Client: The target is a Roadblock/LAMTOR2 domain-containing protein: MKQEVEAAFAEMLDISTDIDKAVLFGPAEVLASNMAEDARATAIAQAGELIRLGEARAAEMGAQPFSQLVVETPGGYVFLAREVISDGMAILATGKKGSRVGLVLYDLRTCMRDAREATNPKTPDDQETGEV

The starting antibody Fv is: VH: QVQLVQSGAEVKKPGSSVKVSCKASGGTFSTSAIHWVRQAPGQGLEWMGIINPYFGSTYYNQRFKGRVTITADESTSTAYMELSSLRSEDTAVYYCARDLEGAEIGSGRLVWGQGTLVTVSS VL: DIVMTQTPLSLSVTPGQPASISCRSSQSVQLSDGKTLLHWYLQKPGQSPQLLIYEVSNRASGVPDRFSGSGSGTDFTLKISRVEAEDVGVYYCMQSYSAPYTFGQGTKLEIK

Modelled complex:
Amino acid sequence: MKQEVEAAFAEMLDISTDIDKAVLFGPAEVLASNMAEDARATAIAQAGELIRLGEARAAEMGAQPFSQLVVETPGGYVFLAREVISDGMAILATGKKGSRVGLVLYDLRTCMRDAREATNPKTPDDQETGEV
Amino acid sequence: QVQLVQSGAEVKKPGSSVKVSCKASGGTFSTSAIHWVRQAPGQGLEWMGIINPYFGSTYYNQRFKGRVTITADESTSTAYMELSSLRSEDTAVYYCARDLEGAEIGSGRLVWGQGTLVTVSS
Amino acid sequence: DIVMTQTPLSLSVTPGQPASISCRSSQSVQLSDGKTLLHWYLQKPGQSPQLLIYEVSNRASGVPDRFSGSGSGTDFTLKISRVEAEDVGVYYCMQSYSAPYTFGQGTKLEIK
Repeated sequence: MKQEVEAAFAEMLDISTDIDKAVLFGPAEVLASNMAEDARATAIAQAGELIRLGEARAAEMGAQPFSQLVVETPGGYVFLAREVISDGMAILATGKKGSRVGLVLYDLRTCMRDAREATNPKTPDDQETGEV
Repeated sequence: QVQLVQSGAEVKKPGSSVKVSCKASGGTFSTSAIHWVRQAPGQGLEWMGIINPYFGSTYYNQRFKGRVTITADESTSTAYMELSSLRSEDTAVYYCARDLEGAEIGSGRLVWGQGTLVTVSS
Repeated sequence: DIVMTQTPLSLSVTPGQPASISCRSSQSVQLSDGKTLLHWYLQKPGQSPQLLIYEVSNRASGVPDRFSGSGSGTDFTLKISRVEAEDVGVYYCMQSYSAPYTFGQGTKLEIK
């Protein structure tokens, strides 16, 4: 189970060459990372602060739920994406200068989807509703 | 130095609900996960679930399947655990615990509240 | 769920003598970076649990060096080189590798 989640994360890093460092985490645990322990503890705390602020702004705009953000700096990018369910995963990642923002975000969401499927294959309702 | 102070003991009837509070003082409440663990008399420890205020997410042990709800109020630095449809076997001391300051989630390094005895009897 | 199995469940020790407690996990609790998320807690009479050892062998702040942890794979051991009266209580191993977190059954240590 966790090996399959780590495999999805490793595939993301292999394919998405704009990503430098990332941490995939859930509500109770770190699921995968290529950061050292102290760096990823800081990253997870920063992700939490960003999620809280994003939720507050989304609520003020009537646009919840908050799901992702990008921070651009002279030295590169910070990306944050999360699943918007009660036990949702999140990824905080750093990107190289010149990162292809849309592609990186797509890769992060693909990683979370694959990780979710690895831990819970086809347990949701299989009814053919709401397919778009 | 973070301290967790829990609400006082409660006596409940079967079928009712209980809501135990856990107030954090010192440290940063909004960036700390809060765990709930219970201990029946003379028994071991049973992890019930977690809330991550900074993620806005929860995870519940399926052994409690829909009977437990964990919430947090950041403005008062207080977490709550509500257990519904109480049975006599729910008689236990209920602990809140938080991650040690500076420790990452999942590190297993917890600081515990004093515990709250909930007695379920008719 | 990961099942944690402790042996013995009860230990009666003469002061100054060593004590040893075993914990076995039903599966690996080691992350891919090599960290093993196996911890030991002590619950003294009338108190909340307190962290004793984290990640197999690291003593928590303030824990005397007569406490040591070791192990690999799924087999772990807590040792007390010289038991003192203040060591009385129930010892629990706990894994935080995968939710739900799970504890061993506990080992009650008493002074003989």

Consultant: Every structure and outcome here is a computed prediction, with no laboratory measurement behind it.

Client: Numbering each chain sequentially (H: heavy, L: light), take H:tyrosine 54 to histidine with H:phenylalanine 55 to glycine. Both original rings touch target Gly48, and H:Phe55 also meets target Phe25, Ile44 and Arg82. How does predicted affinity change?

Consultant: It falls sharply, and no reliable pose emerges. Glycine probably leaves a hydrophobic patch uncovered, though histidine may share the blame.

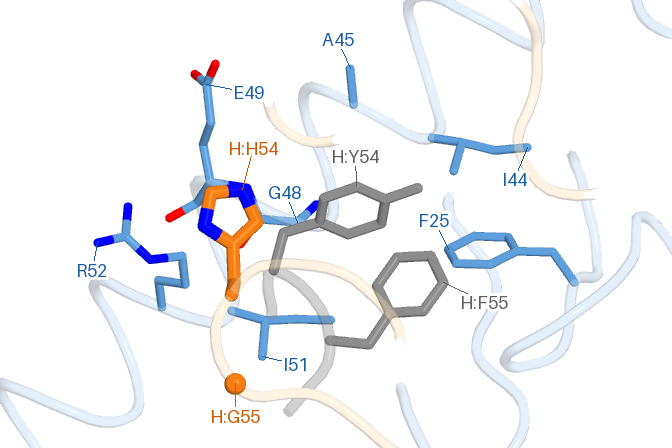
H:Tyr54 to histidine and H:Phe55 to glycine, overlaid on the earlier pose near target Phe25, Ile44 and Gly48, with old side chains gray, new ones orange and target residues blue. In every panel, a dashed line is a polar contact in that particular model; the discussion ignores those that don't recur across predictions.

Client: Is H:tyrosine 54 to phenylalanine with L:tyrosine 97 to arginine harmful or helpful? The tyrosines touch target Gly48 and Lys2, respectively.

Consultant: Harmful, the prediction suggests. H:Phe54 lies against target Ala45, Gly48 and Glu49, while L:Arg97 forms a salt bridge with target Glu6 near Lys2. Repulsion from that lysine or the missing hydroxyl on H:Phe54 could be responsible.

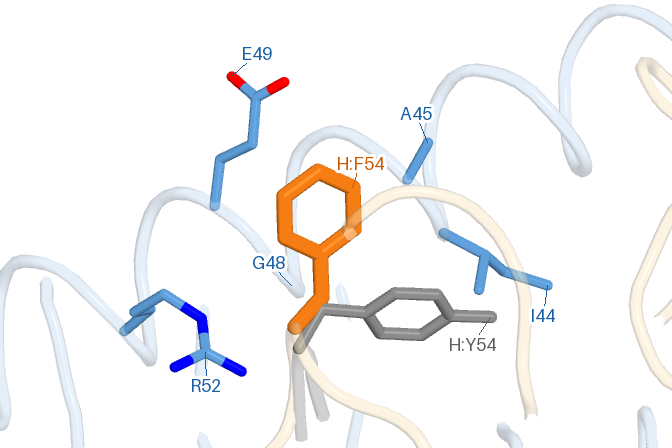
H:Tyr54 to phenylalanine, near target Ala45, Gly48 and Glu49.

Client: How does H:isoleucine 50 to valine with L:lysine 35 to arginine compare with the running best? The isoleucine touches target Pro27 and Ala28; the lysine pairs with target Glu37.

Consultant: It is predicted to bind more weakly, so the starting design stays. Both replacements keep those partners, and small shifts elsewhere don't clearly explain the loss.

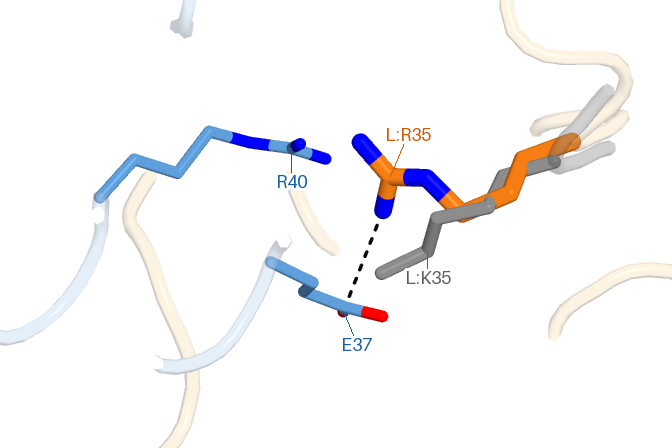
L:Lys35 to arginine, near target Glu37 and Arg40.

Client: Would H:glycine 56 to leucine make a stronger or weaker binder? The glycine has no consistent target contact.

Consultant: Stronger, as modelled, and this becomes the running best. Leucine reaches target Ile51 and Glu55, probably burying helix surface that glycine leaves exposed.

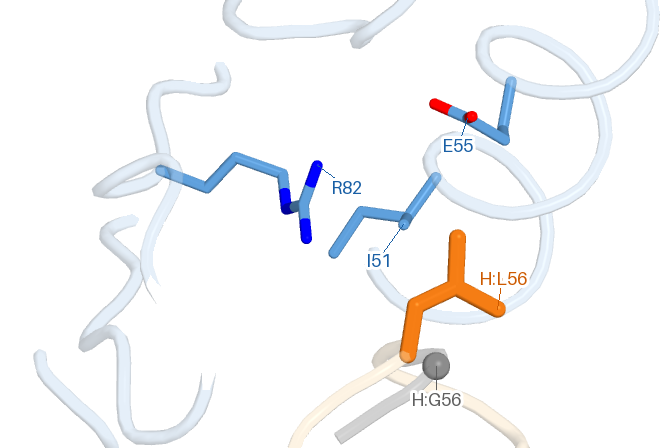
H:Gly56 to leucine, near target Ile51, Glu55 and Arg82.

Client: Is H:threonine 58 to histidine worth synthesizing for tighter binding? The threonine shares a backbone-to-backbone hydrogen bond with target Ser86.

Consultant: Probably not; predicted binding looks unchanged, so threonine stays. Histidine rests against Ser86 and keeps the bond, which presumably depends little on the side chain.

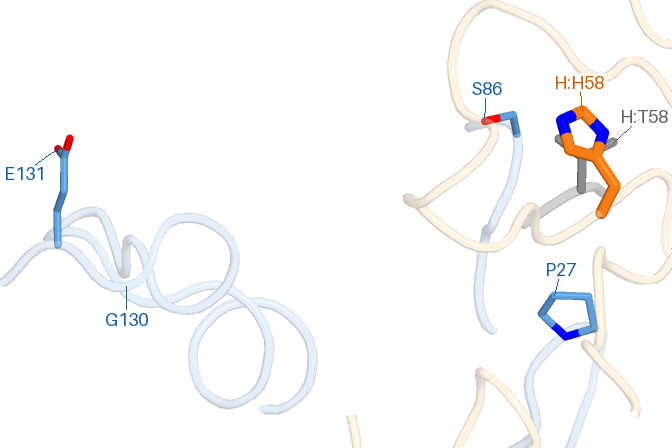
H:Thr58 to histidine, near target Pro27 and Ser86.

Client: Describe the change in predicted affinity from H:asparagine 52 to threonine with H:isoleucine 105 to threonine. The asparagine hydrogen-bonds to target Pro27's backbone; the isoleucine touches target Phe25, Ala28 and Glu29.

Consultant: Predicted affinity drops steeply, leaving the pose uncertain. Threonine may be too short for that bond or too polar to replace isoleucine, but the effects can't be separated.

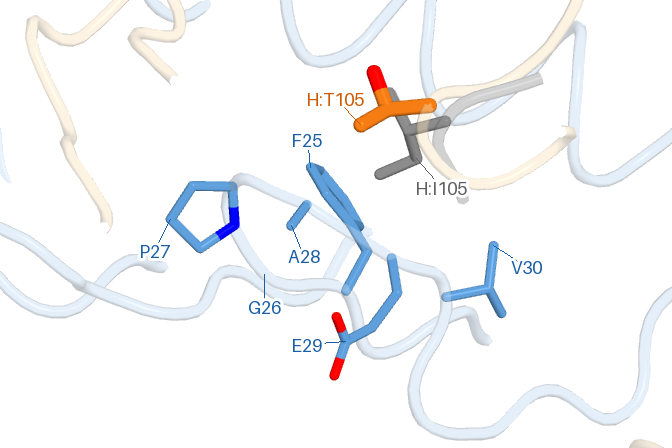
H:Ile105 to threonine, near target Phe25, Ala28 and Glu29.

Client: Is combining H:isoleucine 50 to leucine, H:isoleucine 105 to leucine and L:serine 32 to tyrosine harmful or helpful? Both isoleucines touch target Ala28, H:Ile105 also meets target Phe25 and Glu29, and the serine grazes target Glu6.

Consultant: Apparently harmful to predicted binding. Both leucines reach target Pro27, but H:Leu105 loses target Phe25. The tyrosine covers target Glu6 and Val30 through Ser33 and hydrogen-bonds to Arg40. Altered branching may spoil the fit despite these additions.

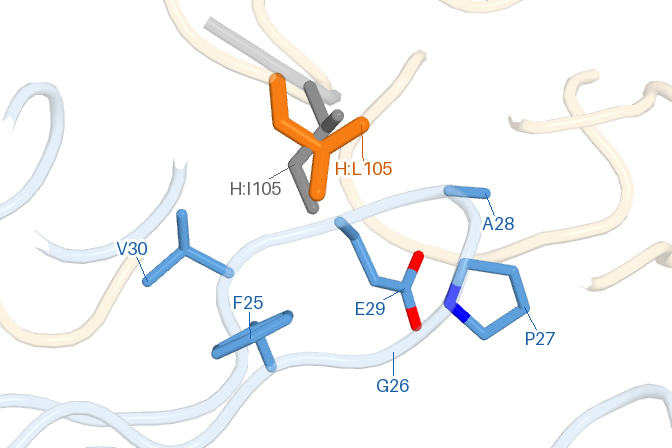
H:Ile105 to leucine, near target Phe25 through Val30.

Client: How does H:phenylalanine 55 to leucine compare with the running best? The ring sits against target Phe25, Ile44 and Gly48.

Consultant: It is expected to bind about as well, and phenylalanine stays. Leucine retains only the Phe25 contact, suggesting that a smaller hydrophobic side chain suffices.

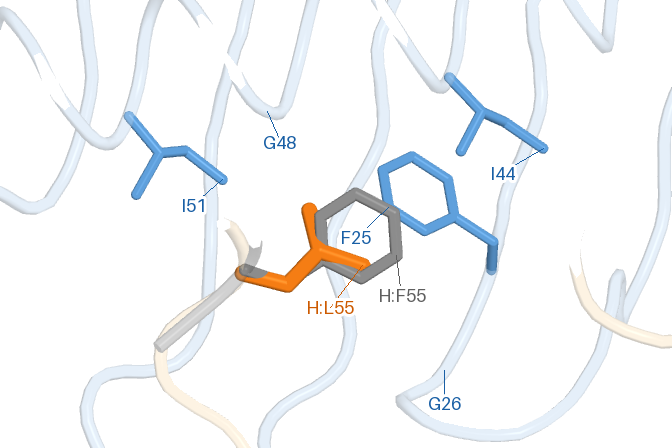
H:Phe55 to leucine, near target Phe25, Ile44 and Gly48.

Client: Would L:aspartate 33 to asparagine with L:tyrosine 97 to phenylalanine be stronger or weaker? The aspartate forms a salt bridge with target Arg40, close to Glu37; the tyrosine contacts target Lys2.

Consultant: Much weaker, by prediction. Phenylalanine preserves the packing and backbone bond with Lys2, whereas asparagine only brushes Arg40. The lost salt bridge is the likelier cause, though neither swap appears alone.

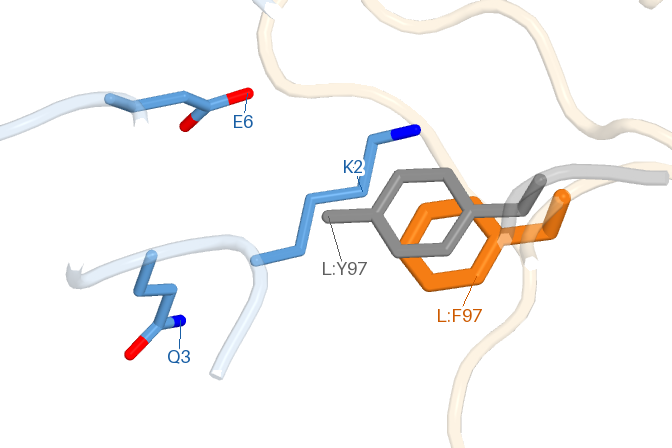
L:Tyr97 to phenylalanine, near target Lys2, Gln3 and Glu6.

Client: Is L:serine 32 to tryptophan worth making for tighter binding? The serine hardly reaches target Glu6.

Consultant: Probably not; computed binding is comparable, so serine stays. Tryptophan covers target Glu6, Leu31 through Ser33 and Arg40, and bonds to Leu31's backbone. However, L:Ala99 loses its hydrogen bond to target Glu29, perhaps cancelling the gain.

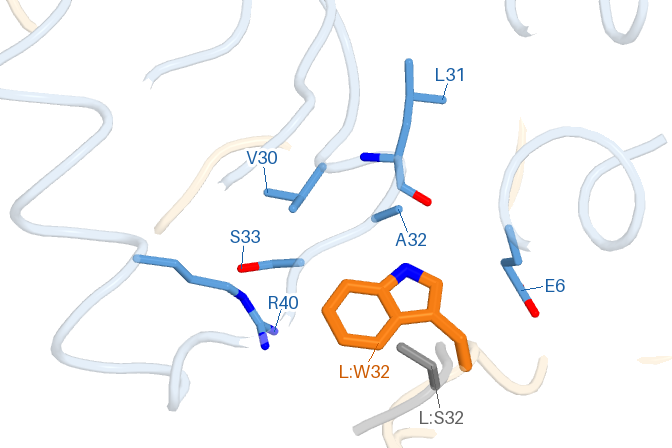
L:Ser32 to tryptophan, near target Glu6, Leu31 and Arg40.

Client: What happens to predicted affinity with H:proline 53 to leucine and H:serine 57 to alanine? The proline skims target Arg52; the serine touches target Pro27.

Consultant: It rises, and both swaps join the running best. Alanine keeps the Pro27 contact, while leucine's backbone hydrogen-bonds to Arg52. Removing proline may let the loop settle closer, although alanine could contribute too.

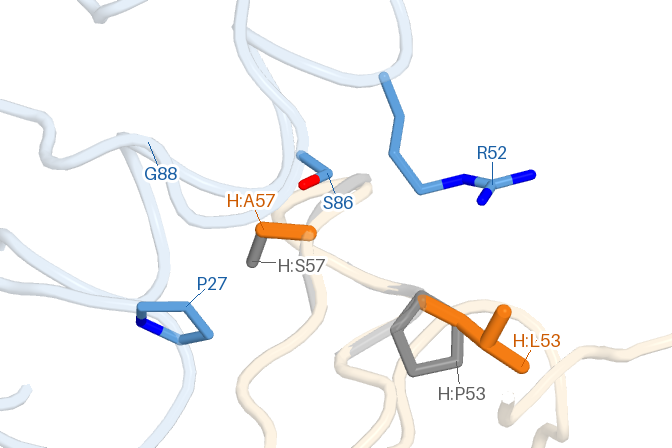
H:Pro53 to leucine and H:Ser57 to alanine, near target Pro27 and Arg52.

Client: Is L:tyrosine 101 to asparagine harmful or helpful? The tyrosine leans on target Ala28 and hydrogen-bonds to its backbone.

Consultant: Harmful, going by the prediction. Asparagine makes no lasting contact, probably because it is too short. H:Tyr54 also loses its hold on target Ala45 and Gly48.

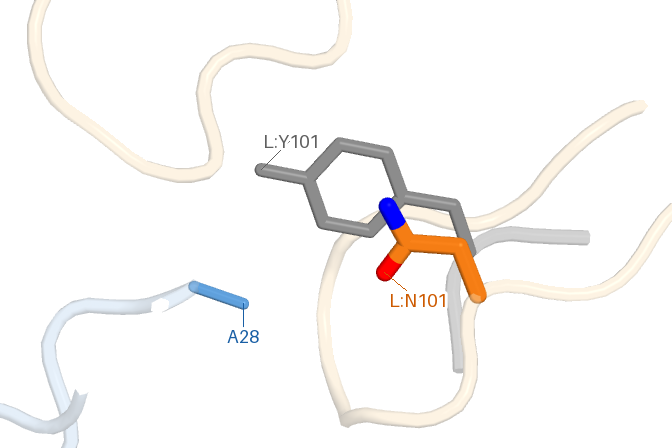
L:Tyr101 to asparagine, near target Ala28.

Client: Compare the running best with a design combining H:glutamate 104 to phenylalanine, L:tyrosine 97 to arginine and L:serine 98 to tyrosine. On the target, the glutamate pairs with Arg40 and touches Val30 and Ile44, the tyrosine holds Lys2, and the serine grazes Met1, Lys2 and Glu29.

Consultant: It is predicted to bind more tightly, and all three carry forward. H:Phe104 meets target Ala45, L:Arg97 bonds to target Val30's backbone, and L:Tyr98 lies against target Lys2. New packing may outweigh the lost salt bridge. The same arginine appears in an earlier losing design, so its own contribution is unclear.

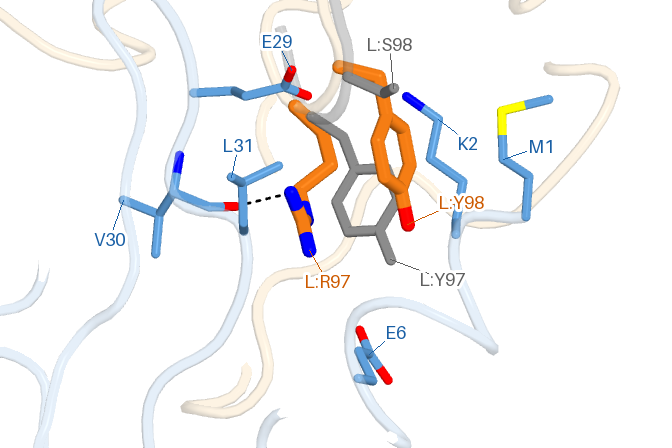
L:Tyr97 to arginine and L:Ser98 to tyrosine, near target Lys2, Glu29 and Val30.

Client: Would L:alanine 99 to tyrosine give a stronger or weaker binder? The alanine's backbone hydrogen-bonds to target Glu29.

Consultant: Far weaker in the prediction, with no dependable pose. The large ring may simply not fit.

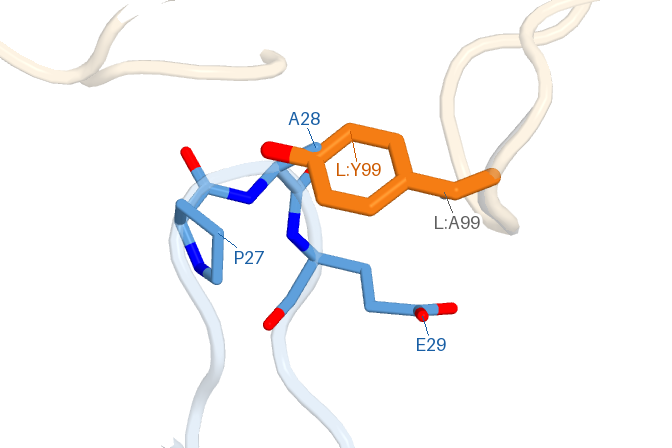
L:Ala99 to tyrosine, overlaid on the earlier pose near target Pro27, Ala28 and Glu29.

Client: Which design is best overall?

Consultant: The one carrying H:Leu53, H:Leu56, H:Ala57, H:Phe104, L:Arg97 and L:Tyr98, with a confidently modelled interface and far better predicted binding than the start: VH: QVQLVQSGAEVKKPGSSVKVSCKASGGTFSTSAIHWVRQAPGQGLEWMGIINLYFLATYYNQRFKGRVTITADESTSTAYMELSSLRSEDTAVYYCARDLEGAFIGSGRLVWGQGTLVTVSS VL: DIVMTQTPLSLSVTPGQPASISCRSSQSVQLSDGKTLLHWYLQKPGQSPQLLIYEVSNRASGVPDRFSGSGSGTDFTLKISRVEAEDVGVYYCMQSRYAPYTFGQGTKLEIK

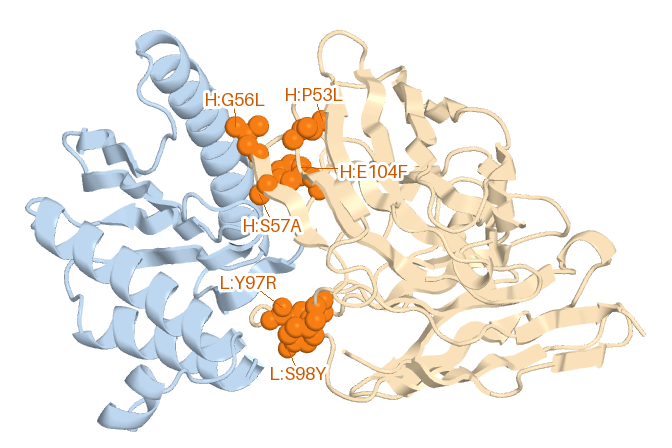
The final complex, with the target pale blue, the binder pale orange and changed side chains as orange spheres.

Client: What does this target want from a binder?

Consultant: The predictions favor hydrophobic coverage: H:Leu56 on target Ile51, the only gain traced to a single swap, and phenylalanine or leucine at H:55 against target Phe25. Around target Pro27 and Ala28, they favor keeping H:Ile50 and H:Ile105 for shape, with H:Asn52 and L:Tyr101 hydrogen-bonding to the target's backbone. Acidic L:Asp33 facing target Arg40 also looks important.

H:Leu53 and H:Ala57 are favored as a pair, and H:Phe104, L:Arg97 and L:Tyr98 as a group. The predictions argue against a large ring at L:99, a short side chain at L:101 and, less certainly, glycine at H:55 or a polar residue at H:105. Extra contact alone, as aromatic rings at L:32 suggest, need not improve predicted binding.